User: The target is a UPF0033 domain-containing protein: MLKRKRVLSLANKVVDARGRSCPEPVMMTKVALETSSPPIEVLVDNEVAKENVTRFAKSKGFQVKVTEYDEEFKLEIV
The starting minibinder is: SMREVYERFKKFAEKNPEYSIYAEFFKFLIEEGPELEYFKRNAEQFKDKPEVYKFFKELIEVLEREQ

Structure prediction before any mutation:
Amino acid sequence: MLKRKRVLSLANKVVDARGRSCPEPVMMTKVALETSSPPIEVLVDNEVAKENVTRFAKSKGFQVKVTEYDEEFKLEIV
Amino acid sequence: SMREVYERFKKFAEKNPEYSIYAEFFKFLIEEGPELEYFKRNAEQFKDKPEVYKFFKELIEVLEREQ
């Protein structure tokens, strides 16, 4: 029987960029991608940060899955 | 040109290291492929930082001319 909590915690690194001002979320993501392998999870709390981080990760050849919750976003970079 | 605007800001950031993070961000925005509305959305994030906002407005002016 597989434990649900282990499936939910598949990221090698979680970057919590909520409350950070532009362009910190992108720069934190850049550092994470340089120092860890996907899957990487990035948390942001606004649309501009979501767009910037998504575009950055895609420009580096990764795929991004976005989950929105109460105007916060979870970006799964793979 | 957008490169000339970027190079001017990069020199400013070399003399003012607290601005280096914005120089890296400008480089990313330019390399991503300049889209006018995308630059405008990002510029709005810097209204409280006059030195950064000024360079954003210059980038946008170049894009508007080249459209």
Where do they meet?

Reply: The binder's second and third helices cover the target's Cys22–Pro23 loop and a helical surface that includes nonpolar Met27 and Phe56 and polar Glu51, Asn52 and Arg55. All structures and binding outcomes here are computer predictions, not measurements.

User: Is binding worse or better with Phe25Val and Arg41Tyr in the binder?

Reply: Far worse, by prediction. In the parent sequence, the best design so far, Phe25 on helix 2 lies against the target's Cys22, Pro23, Met27 and Asn52, while Arg41 on helix 3 forms a salt bridge with its Glu51. The variant has no reliable placement, and neither substitution can be blamed alone.

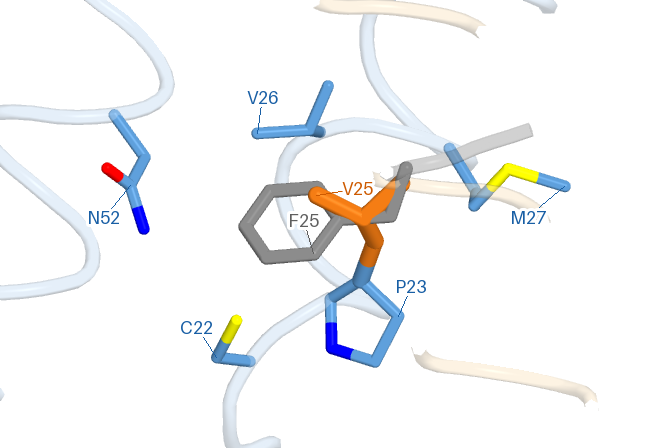
Phe25Val, with the old side chain gray, the new one orange, and target residues including Cys22, Pro23 and Asn52 blue. In every panel, a dashed line is a polar contact in that particular model; a bond that most other predictions lack is treated as absent in the text.

User: Is binding lower or higher after Ile21Met and Glu32Ala?

Reply: Higher, as predicted, so both enter the parent sequence. On helix 2, flexible Met21 keeps isoleucine's contacts with the target's Pro23 and Met27 and also reaches its Glu24. Ala32 gives up glutamate's salt bridge to target Arg55. Either substitution could be responsible.

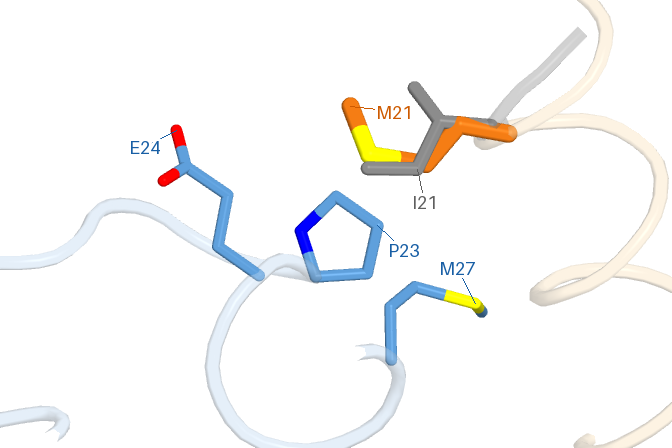
Ile21Met beside the target's Pro23, Glu24 and Met27.

User: Could Tyr22Phe cost the binder some grip?

Reply: Yes, the predicted grip loosens. Either ring on helix 2 rests against target Pro23, so the contacts don't explain why losing the hydroxyl matters.

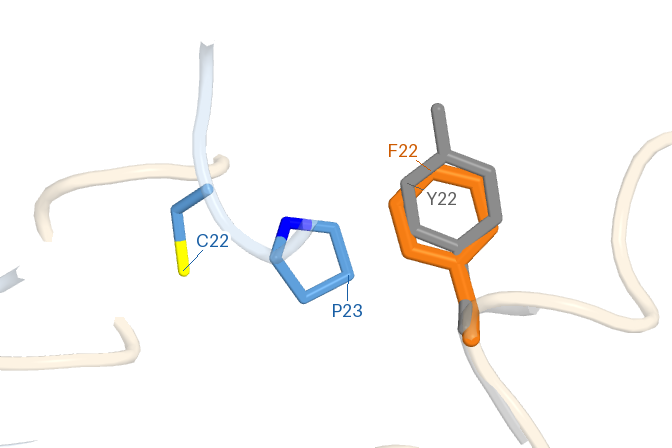
Tyr22Phe near the target's Cys22 and Pro23.

User: Would you expect Phe25Val alone to help engagement?

Reply: No, it should greatly hinder it. Valine still touches the target's Pro23 and Met27 but loses Cys22 and Asn52, and the binder's Phe46 leaves Pro23. Valine is probably too short to fill the ring's space.

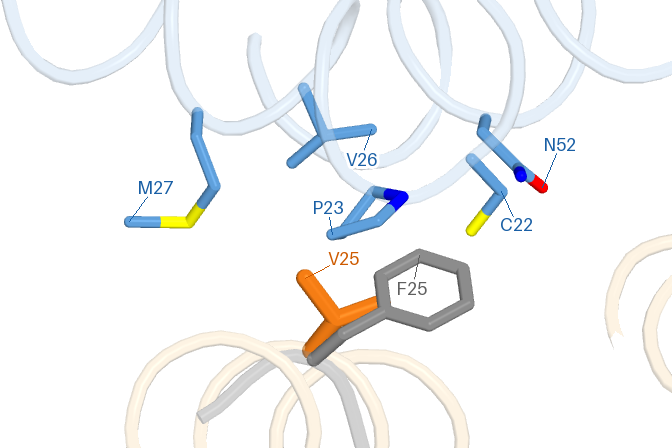
Phe25Val among the target's Cys22, Pro23, Met27 and Asn52.

User: Can the Phe25Tyr variant out-bind the parent sequence?

Reply: No, it is predicted to fall short. Tyrosine holds the target's Cys22 and Pro23 but loses Met27 and Asn52. The added hydroxyl may be hard to accommodate, displacing the ring.

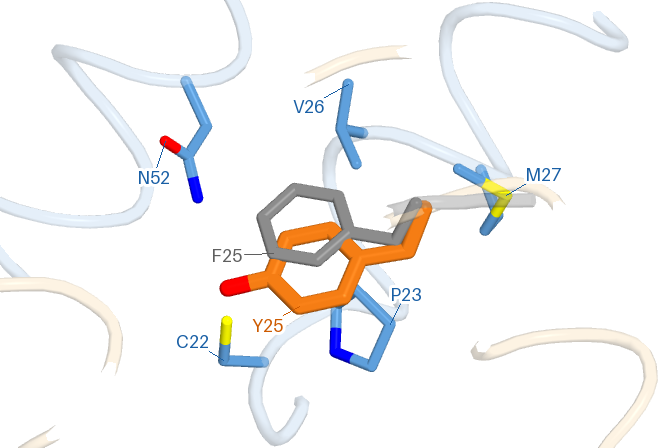
Phe25Tyr among the target's Cys22, Pro23, Met27 and Asn52.

User: Is binding worse or better with Glu24Ala and Phe25Gln?

Reply: Predicted binding is much worse. The binder's Glu24 only grazes the target's Met27 and Lys30, and alanine makes no lasting contact. Polar Gln25 retains only target Pro23. Given the earlier variants, losing the ring is the likelier cause, though it isn't isolated here.

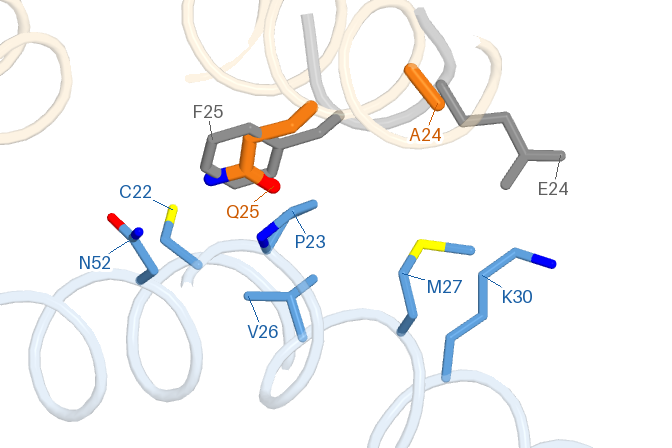
Phe25Gln and Glu24Ala near the target's Pro23, Met27 and Lys30.

User: Is binding lower or higher after Gln45Glu?

Reply: Lower, in the model. Both side chains, on helix 3, touch the target's Cys22 and Val48. With those contacts unchanged, the cost may come from putting a charge against nonpolar neighbors.

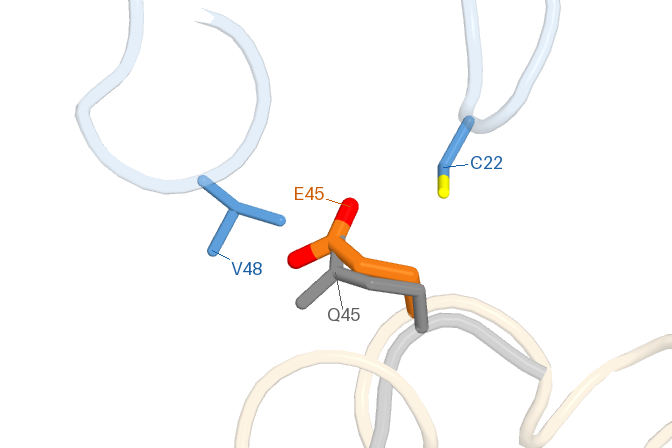
Gln45Glu beside the target's Cys22 and Val48.

User: Could Phe28Asn weaken the grip?

Reply: Yes, it is expected to loosen. Phe28 on helix 2 lies against the target's Arg55 and Phe56, whereas asparagine keeps only Phe56. A small polar amide is probably a poor partner for that ring.

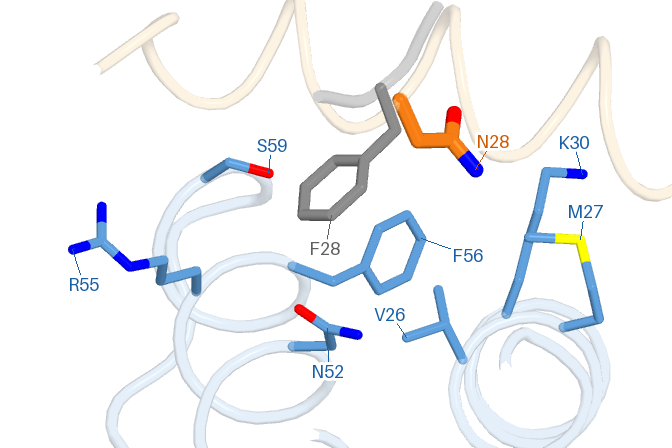
Phe28Asn near the target's Arg55 and Phe56.

User: Would you expect Phe28Leu to help?

Reply: Yes, it should help, and it joins the parent sequence. Leucine also keeps only target Phe56, but offers it a nonpolar surface, which may explain the difference from asparagine. Nearby, the binder's Glu31 gains a salt bridge to target Lys60 and Ala32 meets target Arg55, although Phe25 leaves target Met27.

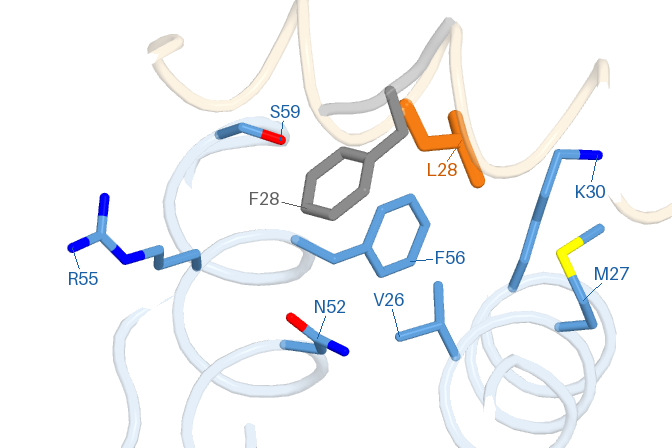
Phe28Leu near the target's Arg55 and Phe56.

User: Can Phe25Tyr with Asn42Met out-bind this parent sequence?

Reply: No, the prediction falls far short. Tyr25 trades the target's Cys22 and Asn52 for Met27, keeping Pro23 and Val26. On helix 3, Met42 touches target Asn52 but loses asparagine's hydrogen bond to it. Tyrosine was already unfavorable, so methionine's share is uncertain.

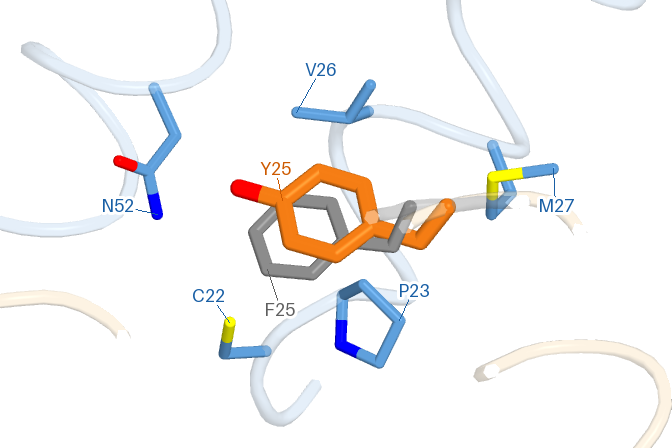
Phe25Tyr among the target's Cys22, Pro23, Val26, Met27 and Asn52.

User: Is binding worse or better with Ala32Asp?

Reply: Worse, as computed. Aspartate keeps alanine's contact with target Arg55 and adds a salt bridge, but the binder's Glu31 loses its bridge to target Lys60. A new charge pair need not repay the cost of shedding water and shifting neighbors.

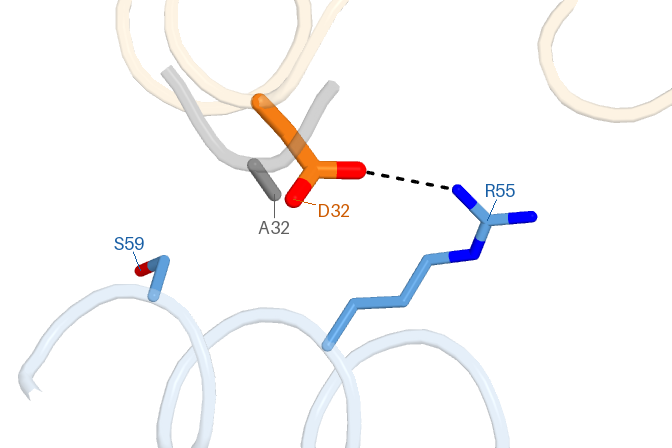
Ala32Asp near the target's Arg55 and Ser59.

User: Is binding lower or higher after Glu35Asp?

Reply: Neither; the prediction is essentially the same, so Glu35 stays. Both acids, in the loop between helices 2 and 3, pair with target Arg55, suggesting that either length is tolerated.

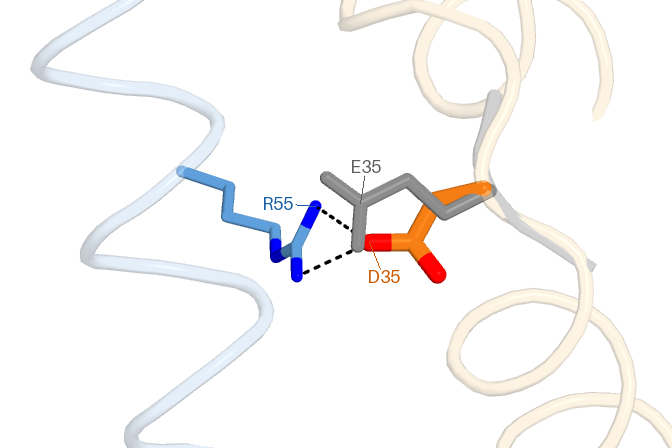
Glu35Asp beside the target's Arg55.

User: Could Leu28Tyr cost some grip?

Reply: No, the modelled grip stays about as before, and leucine is kept. Tyrosine adds the target's Met27 and Lys30 to Phe56, and the binder's Glu24 pairs with that lysine. There seems to be room for a ring, but the extra contact brings no clear gain.

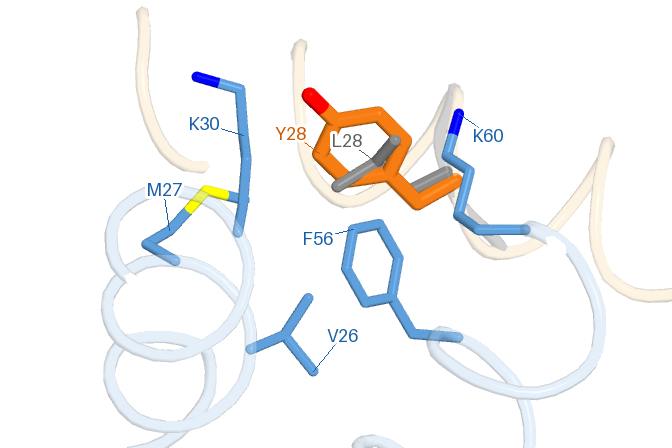
Leu28Tyr near the target's Met27, Lys30 and Phe56.

User: Would you expect Glu31Leu with Tyr38Phe to help?

Reply: No, predicted engagement seems unaffected, and neither is kept. Leu31 loses the salt bridge to target Lys60 and just brushes target Ser59. On helix 3, Phe38 stays against the target's Glu51 and Arg55 but lacks tyrosine's contact and hydrogen bond with Asn52. Both polar links look dispensable, unless the substitutions offset each other.

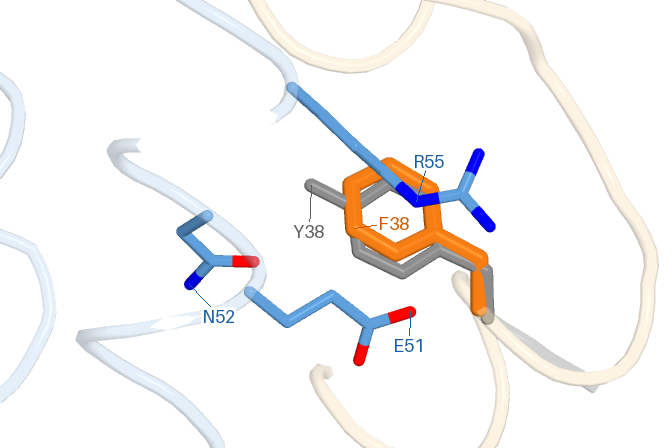
Tyr38Phe beside the target's Glu51, Asn52 and Arg55.

User: Can the Leu29Tyr variant out-bind the parent sequence?

Reply: No, it is predicted to fall far short. Leu29 on helix 2 scarcely reaches target Asn52, and tyrosine only skims that residue and Arg55. Meanwhile, the binder's Glu31 and Ala32 lose the target's Lys60 and Arg55, respectively. The bulkier ring may disturb how the helix sits.

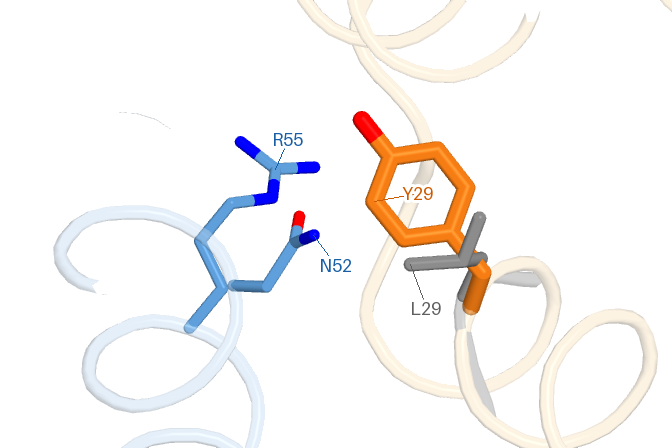
Leu29Tyr near the target's Asn52 and Arg55.

User: Is binding worse or better with Phe25Ser and Glu35Tyr?

Reply: Far worse by prediction, with no dependable bound arrangement. Serine removes the ring that meets the target's Cys22, Pro23, Val26 and Asn52, and tyrosine removes the charge that pairs with its Arg55. The result fits the other Phe25 substitutions, but the effects can't be separated.

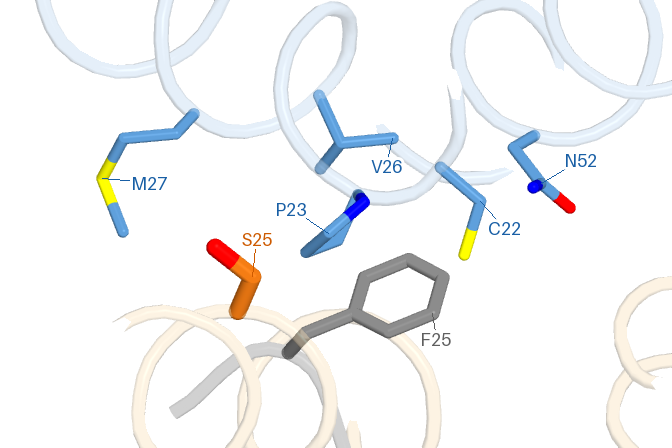
Phe25Ser among the target's Cys22, Pro23, Val26 and Asn52.

User: Is binding lower or higher after Tyr38Pro?

Reply: Higher in the prediction, and it is carried forward. Proline keeps contact with the target's Glu51 and Arg55 while giving up Asn52 and the hydrogen bond to it. Arg55 loses its salt bridge with binder Glu35, but now hydrogen-bonds to the backbone of binder Ala32 and Gly33 and no longer sits close to the like-charged binder Arg41. Compact proline, often tolerated early in a helix, may give Arg55 room to settle.

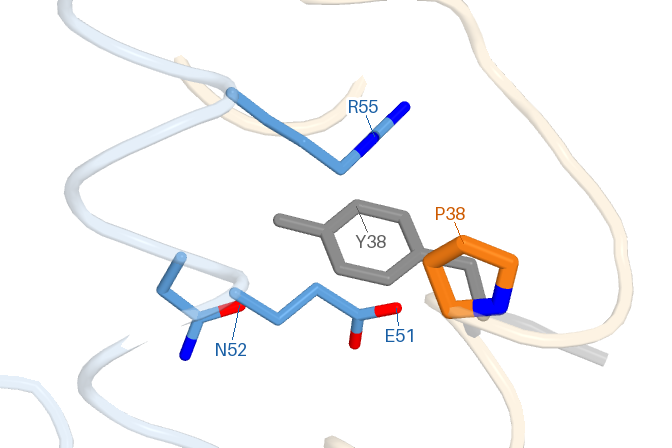
Tyr38Pro beside the target's Glu51, Asn52 and Arg55.

User: Which design is best overall?

Reply: The one combining Ile21Met, Phe28Leu, Glu32Ala and Tyr38Pro, which has a confidently modelled interface and is predicted to bind far better than the start: SMREVYERFKKFAEKNPEYSMYAEFFKLLIEAGPELEPFKRNAEQFKDKPEVYKFFKELIEVLEREQ

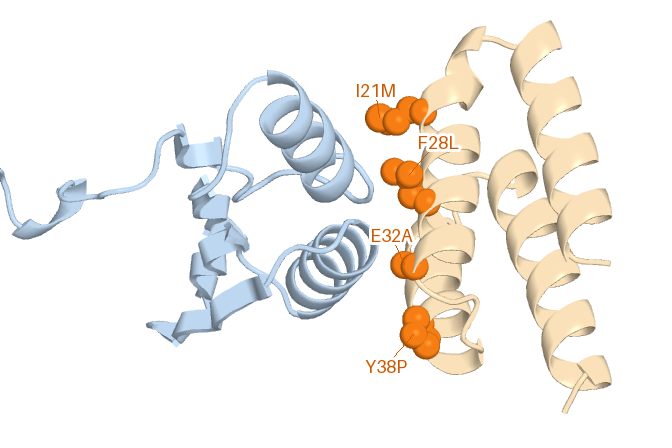
The final complex, with the target pale blue, the binder pale orange and side chains that differ from the start as orange spheres.

User: What does this target want from a binder?

Reply: Above all, the predictions favor phenylalanine at binder position 25, against the target's Cys22, Pro23, Val26 and Asn52. Around it, the binder's Met21, Tyr22, Phe46 and uncharged Gln45 cover the same target loop. Position 28 favors leucine, or about equally tyrosine, against target Phe56.

On the polar side, the favored design offers target Arg55 compact neighbors, Ala32 and Pro38, and backbone hydrogen bonds. It also retains Arg41 for target Glu51 and Asn42 for target Asn52, though neither is varied alone.

The predictions argue against replacing binder Phe25 with smaller or more polar residues, and against phenylalanine at 22, asparagine at 28, tyrosine at 29, aspartate at 32 and glutamate at 45. Extra contacts or salt bridges do not by themselves improve predicted binding.